The surface this nanobody covers on its target, a TIGR03067 domain-containing protein from Verrucomicrobiota, is made of a short helix, several strands and the neighbouring loops. It mixes leucines and aromatic rings with exposed acidic side chains. Every structure here is computed, and every effect on binding is a judgement drawn from a modelled interface rather than a measurement.

The target's sequence is: MSASPNGTGPIDGIWELVRAELDGEVAPELLALKTEMELSAGAYVVRFDGVVESRGTFTQDGGPEENTLILRGTEGPNAGQVIPCIYQYVGDRLRVCYGLDGVAPTGFVTPAGADQYLASYRRMTLQE

The starting nanobody's sequence is: EVQLVESGGGLVEAGGSLRLSCVASGLTDNVFLMAWFRQVPGQEREFVSHIRNRDGRTYYADSVKGRFTISRDNAKNAMYLQMNELKPDDTAVYYCAAFVYRPTPITRLVPKVFWGQGTQVTVSS

Predicted structure:
């Protein structure tokens, strides 16, 4: 699937939430969750304050727009759910816009009523 | 429908204590955590403390650690903030917040946040 080629890091890693947007507004209160998104070898794990809240698999579509990310829940309350996303990865920063209602976002925006969530992450080091 | 009502704010001399309460209605098993935030006019809302619903794990901002204690009574759907050794810098409007999982399973990635109306705490020197 996705791997780390020369000169470009893969999106695999542990990603700390540093900015959240919903309904067209920044939601800094969500940072109190201390959210981590771990992406590793086609598996994802979301933790709030160190506790796993959801997990599953992810794929990165290899179509003409190589910035699509699809999360598929494998256990717990989100088992069998499909969350289409778009993403942007530059260095140690990752933005993911989640289609929370199962509809893929078309941009990195969260219009009121669209049920889209825009999360900006920073890569964590292994000591974290 | 989730509603949060804070109480217990007021005026207190430096070094004194106050106990804030937050009583919630309309909460279900969906609550992930409850938190206290505070805000000084002209500044962004600042995280104070949270308590995680499932296991009672607590977390405190460095500025209040050792002086404030958060607790919860699940039977009463109430959360408390015991504030000891109050300083003038603790003067703010204190807000109760509830972080609730959204109703659909796909939204387990981000909770919805409900806010109370706030209660004023004023610490005189």

Numbering runs sequentially along each chain, with no antibody scheme. Each variant is built on the baseline, the best design so far, and compared with it.

Is predicted binding diminished in the Phe32Ile variant, altered in the binder's CDR1? No, it is enhanced. The phenylalanine lies against target Leu33, Phe48 and Glu53, whereas isoleucine keeps only Phe48. Meanwhile, the binder's own Leu33 meets target Leu33, and binder His50 forms a hydrogen bond to the backbone of target Ala32. The smaller hydrophobic side chain may let its neighbours settle closer to the helix. Ile32 joins the baseline.

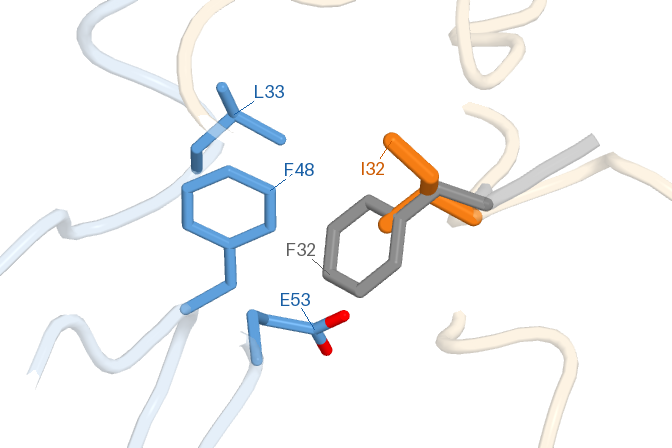
Phe32Ile beside target Leu33, Phe48 and Glu53, with the old side chain in gray, the new one in orange and the target's residues in blue. These views use one predicted model apiece and draw its polar contacts as dashes; the text follows the consensus of the predictions, so the two can differ.

Is the variant with Ile106Pro and Arg108Lys, both in CDR3, predicted to bind better, worse or the same? Better. Proline retains the isoleucine's contacts with target Ile83 and Leu100 but gives up Asp101 and a backbone hydrogen bond to Gln81. Where arginine rests on target Pro77 and Asn78, lysine lies along Glu53 and makes a backbone hydrogen bond to Ser54. Binder Thr107 also gains a backbone hydrogen bond to target Asn78. Proline may stiffen the loop while lysine suits the acidic neighbour, but the credit cannot be divided. Both are carried forward.

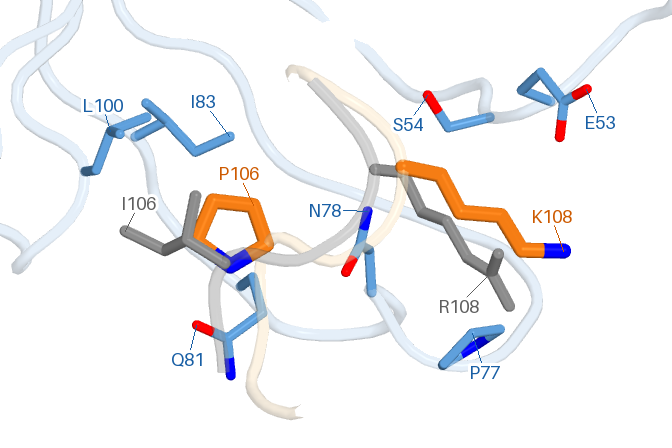
Ile106Pro and Arg108Lys with target Glu53, Ser54, Pro77, Asn78, Gln81, Ile83 and Leu100.

True or false: Thr107Val, in CDR3, changes predicted binding very little. False; it deteriorates. Valine preserves the backbone hydrogen bond to target Asn78 and adds contact with Pro77, but binder Arg54 leaves target Val51 and binder Val113 leaves target Glu29. Valine has nearly the shape of threonine, with a methyl in place of the hydroxyl, so this position may prefer some polarity. Thr107 stays.

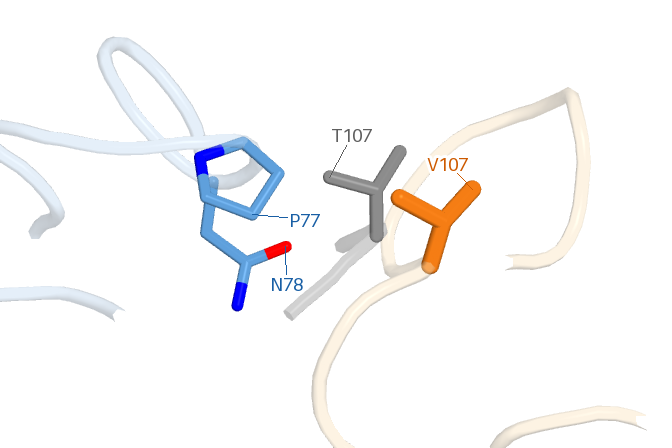
Thr107Val next to target Pro77 and Asn78.

After Pro105Leu in CDR3, is the binder expected to attach better than before? No, less well. Proline sits against target Gln81, while leucine merely grazes Leu100, and the backbone hydrogen bond from binder Thr107 to target Asn78 disappears. Proline's ring restricts the backbone and probably helps hold this stretch in shape. The substitution is dropped.

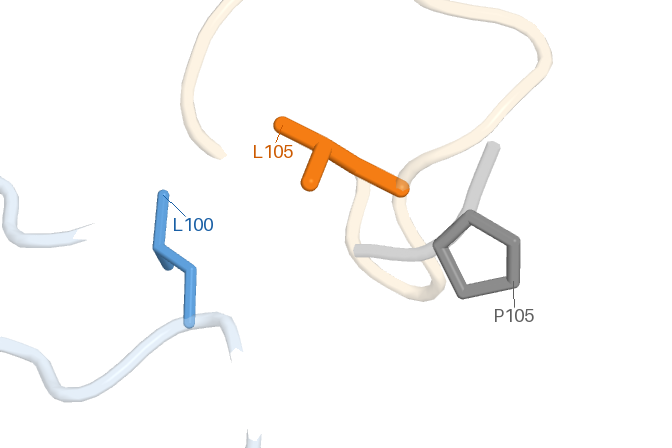
Pro105Leu near target Leu100, with the old binder laid onto the new pose.

Assess whether the CDR3 pair Lys108Pro and Pro111Leu is likely to gain or lose affinity. It is predicted to lose a great deal. Pro108 spreads over target Phe48, Glu53, Ser54, Pro77 and Asn78, but lacks the lysine's backbone hydrogen bond to Ser54. At binder position 111, leucine keeps target Leu33 and trades Leu30 for Phe48. Polar contacts in CDR2 rearrange too. Moving a proline within a loop plausibly distorts it, though neither substitution can be blamed individually. Neither is kept.

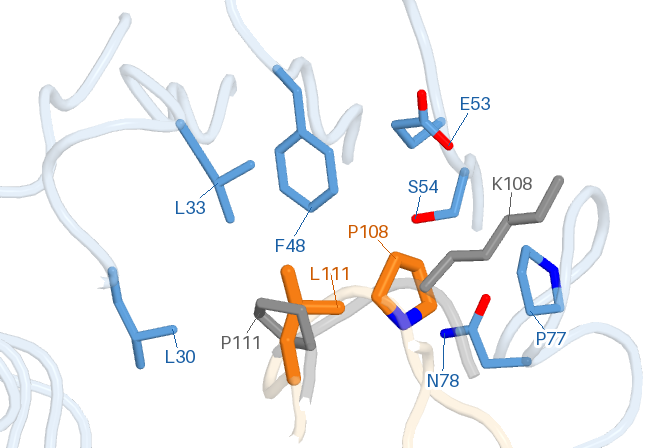
Lys108Pro and Pro111Leu among target Leu30, Leu33, Phe48, Glu53, Ser54, Pro77 and Asn78.

Does Tyr59Ser, in CDR2, strengthen or weaken the modelled complex? It weakens it. Tyrosine rests against target Lys34, and serine replaces that contact with a hydrogen bond to the same residue. The salt bridge between binder Arg52 and target Asp49 is lost, as is binder Arg54's contact with target Val51. An exposed hydrogen bond, competing with water, may be poor compensation for a broad ring that supports its neighbours. Tyr59 remains.

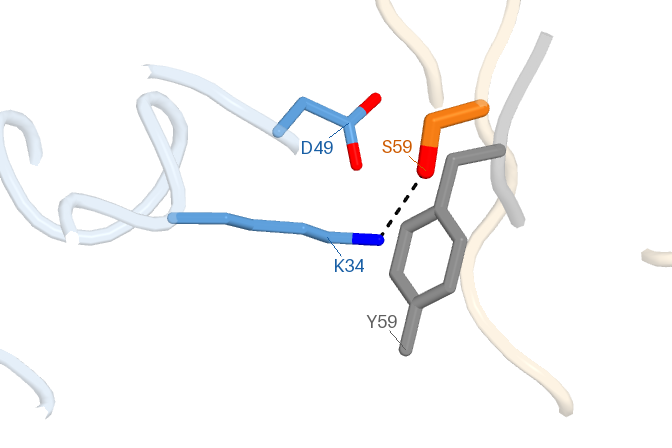
Tyr59Ser with target Lys34 and Asp49.

Is predicted binding diminished in the Arg54Ser variant, also in CDR2? Yes, it is. Arginine reaches target Val51, whereas serine finds no lasting partner. Binder Arg52 loses its salt bridge to target Asp49, and binder Pro105 and Pro106 part from target Gln81 and Ile83. Arginine's length, and perhaps its charge near an acidic patch, seem to help seat the binder. The baseline is unchanged.

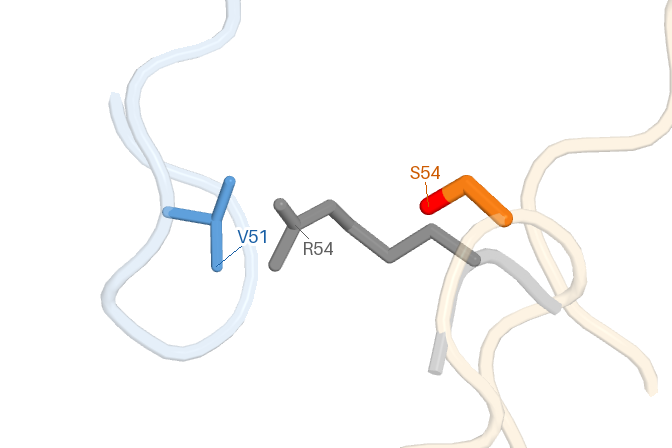
Arg54Ser near target Val51.

Should the Phe99Trp variant, changed in CDR3, be expected to bind better, worse or the same? Far worse. Phenylalanine touches Glu29, Leu30 and Leu33 on the target's helix, while tryptophan holds only Leu33. Binder Phe47 also leaves target Ala32, and binder Thr107 loses its backbone hydrogen bond to target Asn78. The double ring is probably too bulky to fit against the helix without displacing other parts of the binder. Tryptophan is not adopted.

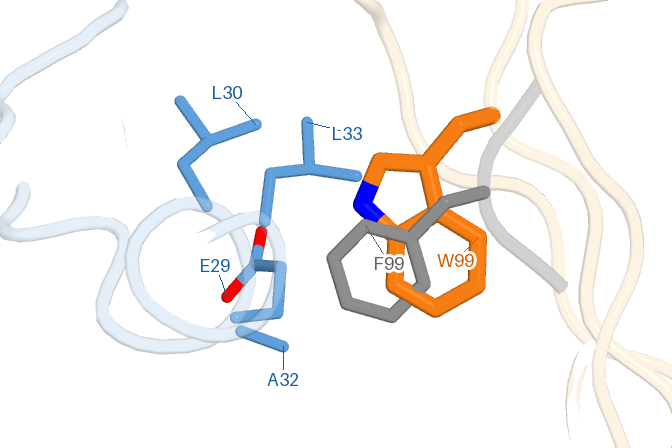
Phe99Trp beside target Glu29, Leu30, Ala32 and Leu33.

True or false: Leu109Phe, in CDR3, has little effect on the modelled binding. False; binding suffers. Leucine nestles against target Tyr98 and Tyr117, and phenylalanine extends further, adding Val46, Leu71 and Ile83. Across the interface, however, binder Arg52 loses both its salt bridge and its hydrogen bond to target Asp49, and CDR2 takes up other partners. Filling this hydrophobic site more fully may shift the binder at a cost elsewhere. Leu109 is retained.

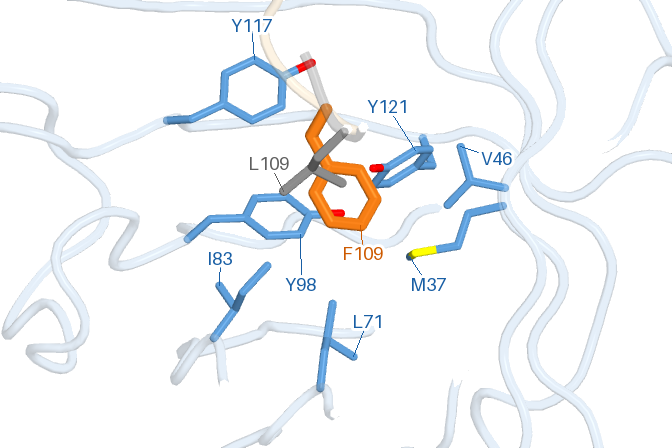
Leu109Phe among target Met37, Val46, Leu71, Ile83, Tyr98, Tyr117 and Tyr121.

With Arg54Ala in CDR2, is the nanobody predicted to attach more firmly? No, less firmly. Like serine, alanine gives up target Val51 and makes no stable contact, and the salt bridge from binder Arg52 to target Asp49 again breaks. Since a polar and a nonpolar short side chain fare alike, the likely cause is the missing reach or charge of arginine. Arg54 stays.

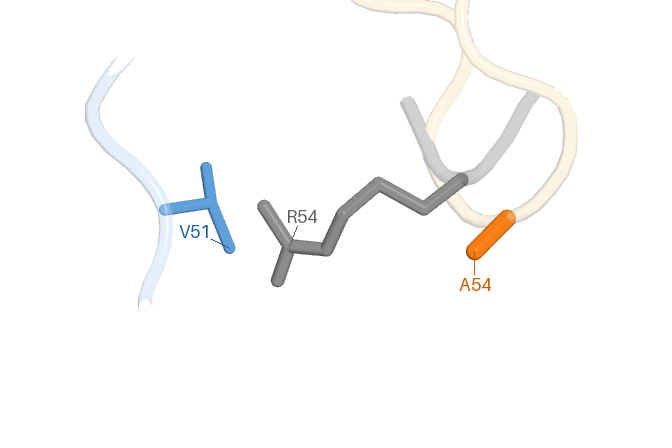
Arg54Ala near target Val51.

Assess whether Phe99Leu, in CDR3, is likely to gain or lose affinity. It is predicted to gain. Leucine keeps target Leu33 and relinquishes Glu29 and Leu30, just as tryptophan does, so those contacts cannot explain the difference. Here, though, binder Ile32 reaches target Leu33, and binder Leu33 and His50 close onto target Ala32. Some contacts go, including the hydrogen bond from binder His50 to target Asp49. The order of leucine, phenylalanine and tryptophan suggests that less bulk lets the surrounding residues fit the helix more snugly. Leu99 enters the baseline.

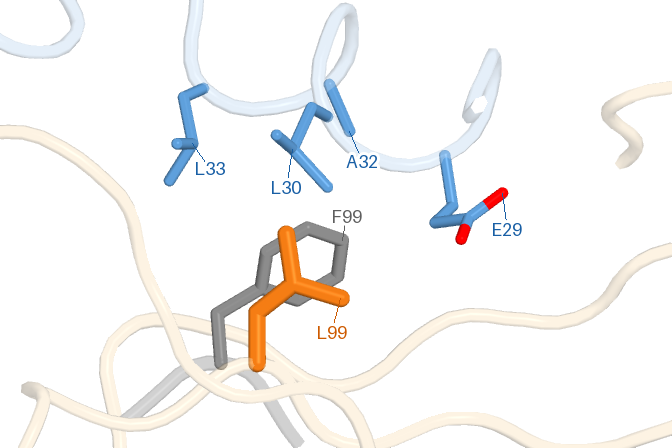
Phe99Leu beside target Glu29, Leu30, Ala32 and Leu33.

On this new baseline, does Pro105Leu strengthen or weaken the predicted complex? It weakens it greatly. Proline's contact with target Gln81 gives way to a faint brush with Asn78 and Gln81. Binder Pro106 comes away from target Ile83 and Leu100, and binder Thr107 once more loses its backbone hydrogen bond to target Asn78. This spread to the neighbours supports the inference that Pro105 shapes the loop, and it is kept.

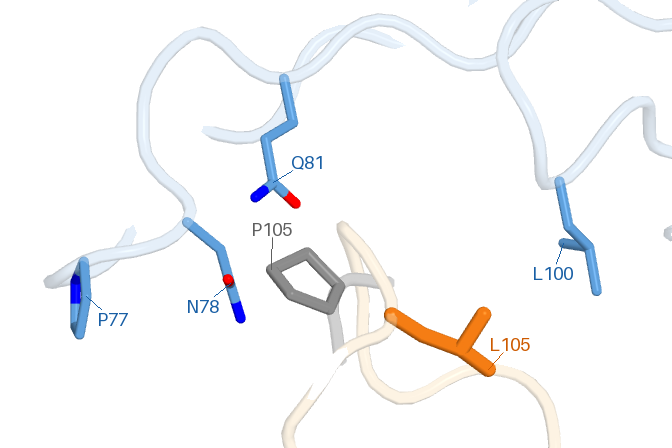
Pro105Leu with target Pro77, Asn78, Gln81 and Leu100.

Is predicted binding diminished when Thr107Val is made alongside the baseline's Leu99? Yes, diminished. Valine again keeps the backbone hydrogen bond to target Asn78 and adds Pro77, while binder Pro106 slips off target Gln81. The contacts explain little, but a loss on both backgrounds suggests that the hydroxyl matters. Threonine remains.

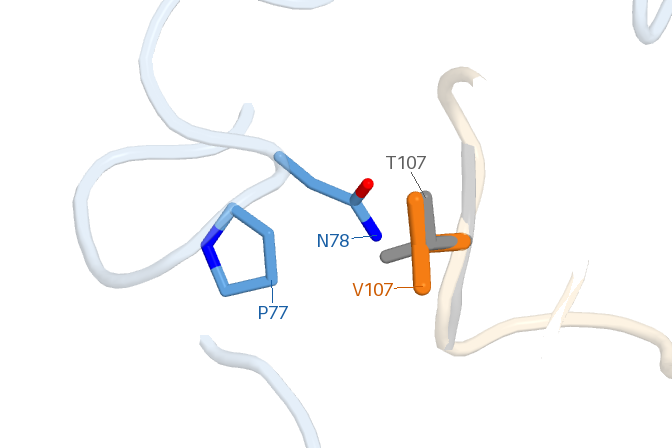
Thr107Val beside target Pro77 and Asn78.

Is the variant combining Thr107Val and Leu109Ile predicted to bind better, worse or the same? Much worse. Val107 behaves as before, and isoleucine adds target Ile83 to the leucine's partners, Tyr98 and Tyr117. Next door, binder Val110 loses target Leu22 and Leu100. Thr107Val alone costs less, so isoleucine probably adds to the damage, perhaps because branching close to the backbone disturbs the loop, although it is not tested by itself. Both are discarded.

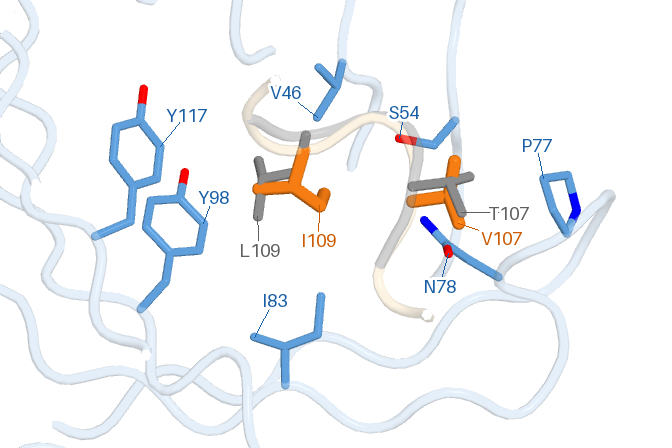
Thr107Val and Leu109Ile with target Val46, Ser54, Pro77, Asn78, Ile83, Tyr98 and Tyr117.

True or false: Leu33Val in the binder's CDR1, together with Val113Thr in CDR3, leaves predicted binding almost unchanged. False; it declines. The shorter Val33 keeps target Leu33 but loses Ala32, while Thr113 stays against target Glu29 and adds a hydrogen bond to it. The binder shifts its position, with Ile32 leaving target Leu33 and Tyr59 leaving target Lys34 and Asp49. The new bond apparently does not offset the altered fit, but either substitution could be responsible. The baseline stands.

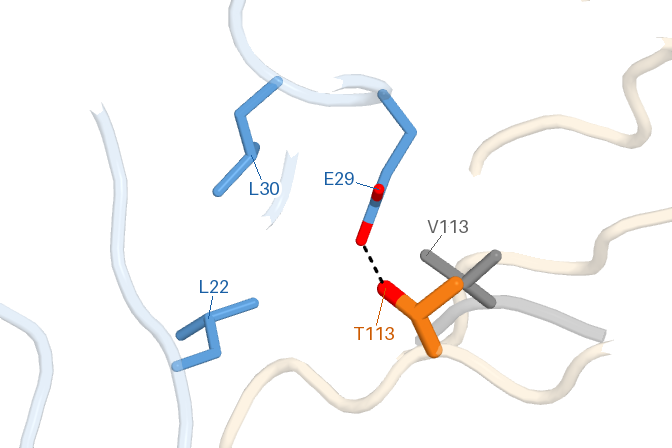
Val113Thr near target Leu22, Glu29 and Leu30.

After Lys108Tyr in CDR3, is the binder expected to attach better than before? No, far less well. Tyrosine still meets target Glu53 and adds Pro77, but the backbone hydrogen bond to Ser54 is gone, as it is in the variant with proline here. Binder Pro106 also loses target Gln81. A slender, flexible, positive side chain probably suits this spot beside a glutamate better than a ring does. Lys108 stays.

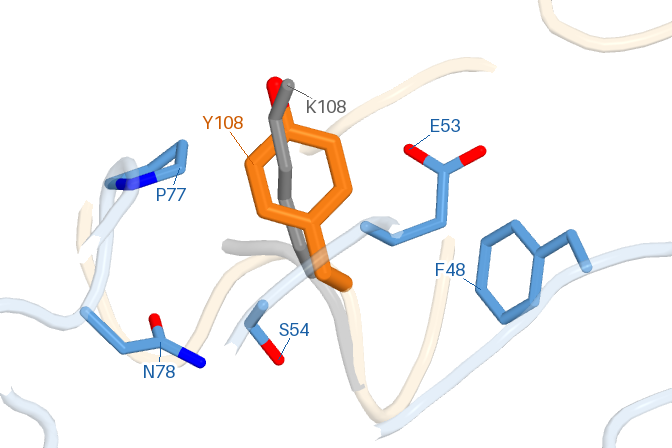
Lys108Tyr with target Phe48, Glu53, Ser54, Pro77 and Asn78.

The best design overall carries Phe32Ile, Phe99Leu, Ile106Pro and Arg108Lys. It is predicted to bind far better than the starting nanobody, and its interface is modelled with confidence.

Its sequence is: EVQLVESGGGLVEAGGSLRLSCVASGLTDNVILMAWFRQVPGQEREFVSHIRNRDGRTYYADSVKGRFTISRDNAKNAMYLQMNELKPDDTAVYYCAALVYRPTPPTKLVPKVFWGQGTQVTVSS

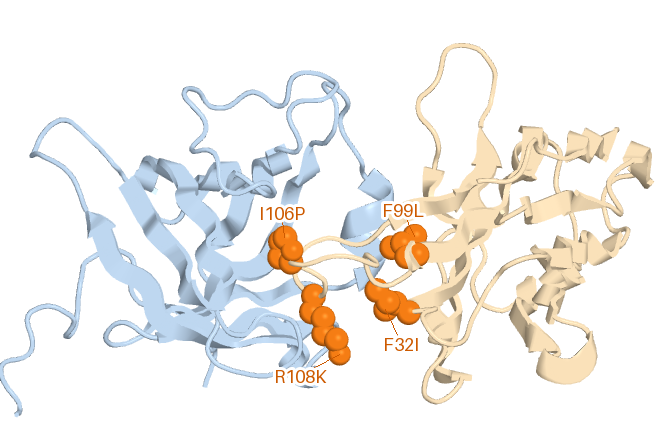
The whole final complex, with the target in pale blue, the binder in pale orange and the side chains that differ from the start as orange spheres.

Against the target's helix, around Ala32 and Leu33, the predictions favor medium-sized aliphatic side chains: Ile32, Leu33 and Leu99 in the binder, with Pro111 alongside. Aromatic rings do less well at binder positions 32 and 99. Along the target's Asp49, Val51 and Lys34, they favor long or broad CDR2 side chains, with Arg52 forming the salt bridge, Arg54 reaching the valine and Tyr59 covering the lysine. Shortening either of the last two is predicted to weaken binding.

In the rest of CDR3, the predictions favor Pro105 and Pro106 over target Gln81, Ile83 and Leu100, then a polar Thr107 and a flexible Lys108, whose backbone hydrogen bonds go to target Asn78 and Ser54. Binder Leu109 and Val110 supply hydrophobic contact around target Tyr117. Binder Tyr101 hydrogen-bonds to target Glu53 and binder Arg102 pairs with target Asp115, though neither is varied. The changes to avoid are replacing Pro105 with leucine, removing the hydroxyl at 107 and putting a ring at 108 or 109. Throughout, the predictions favor side chains that let their neighbours stay seated over those that simply touch more of the target.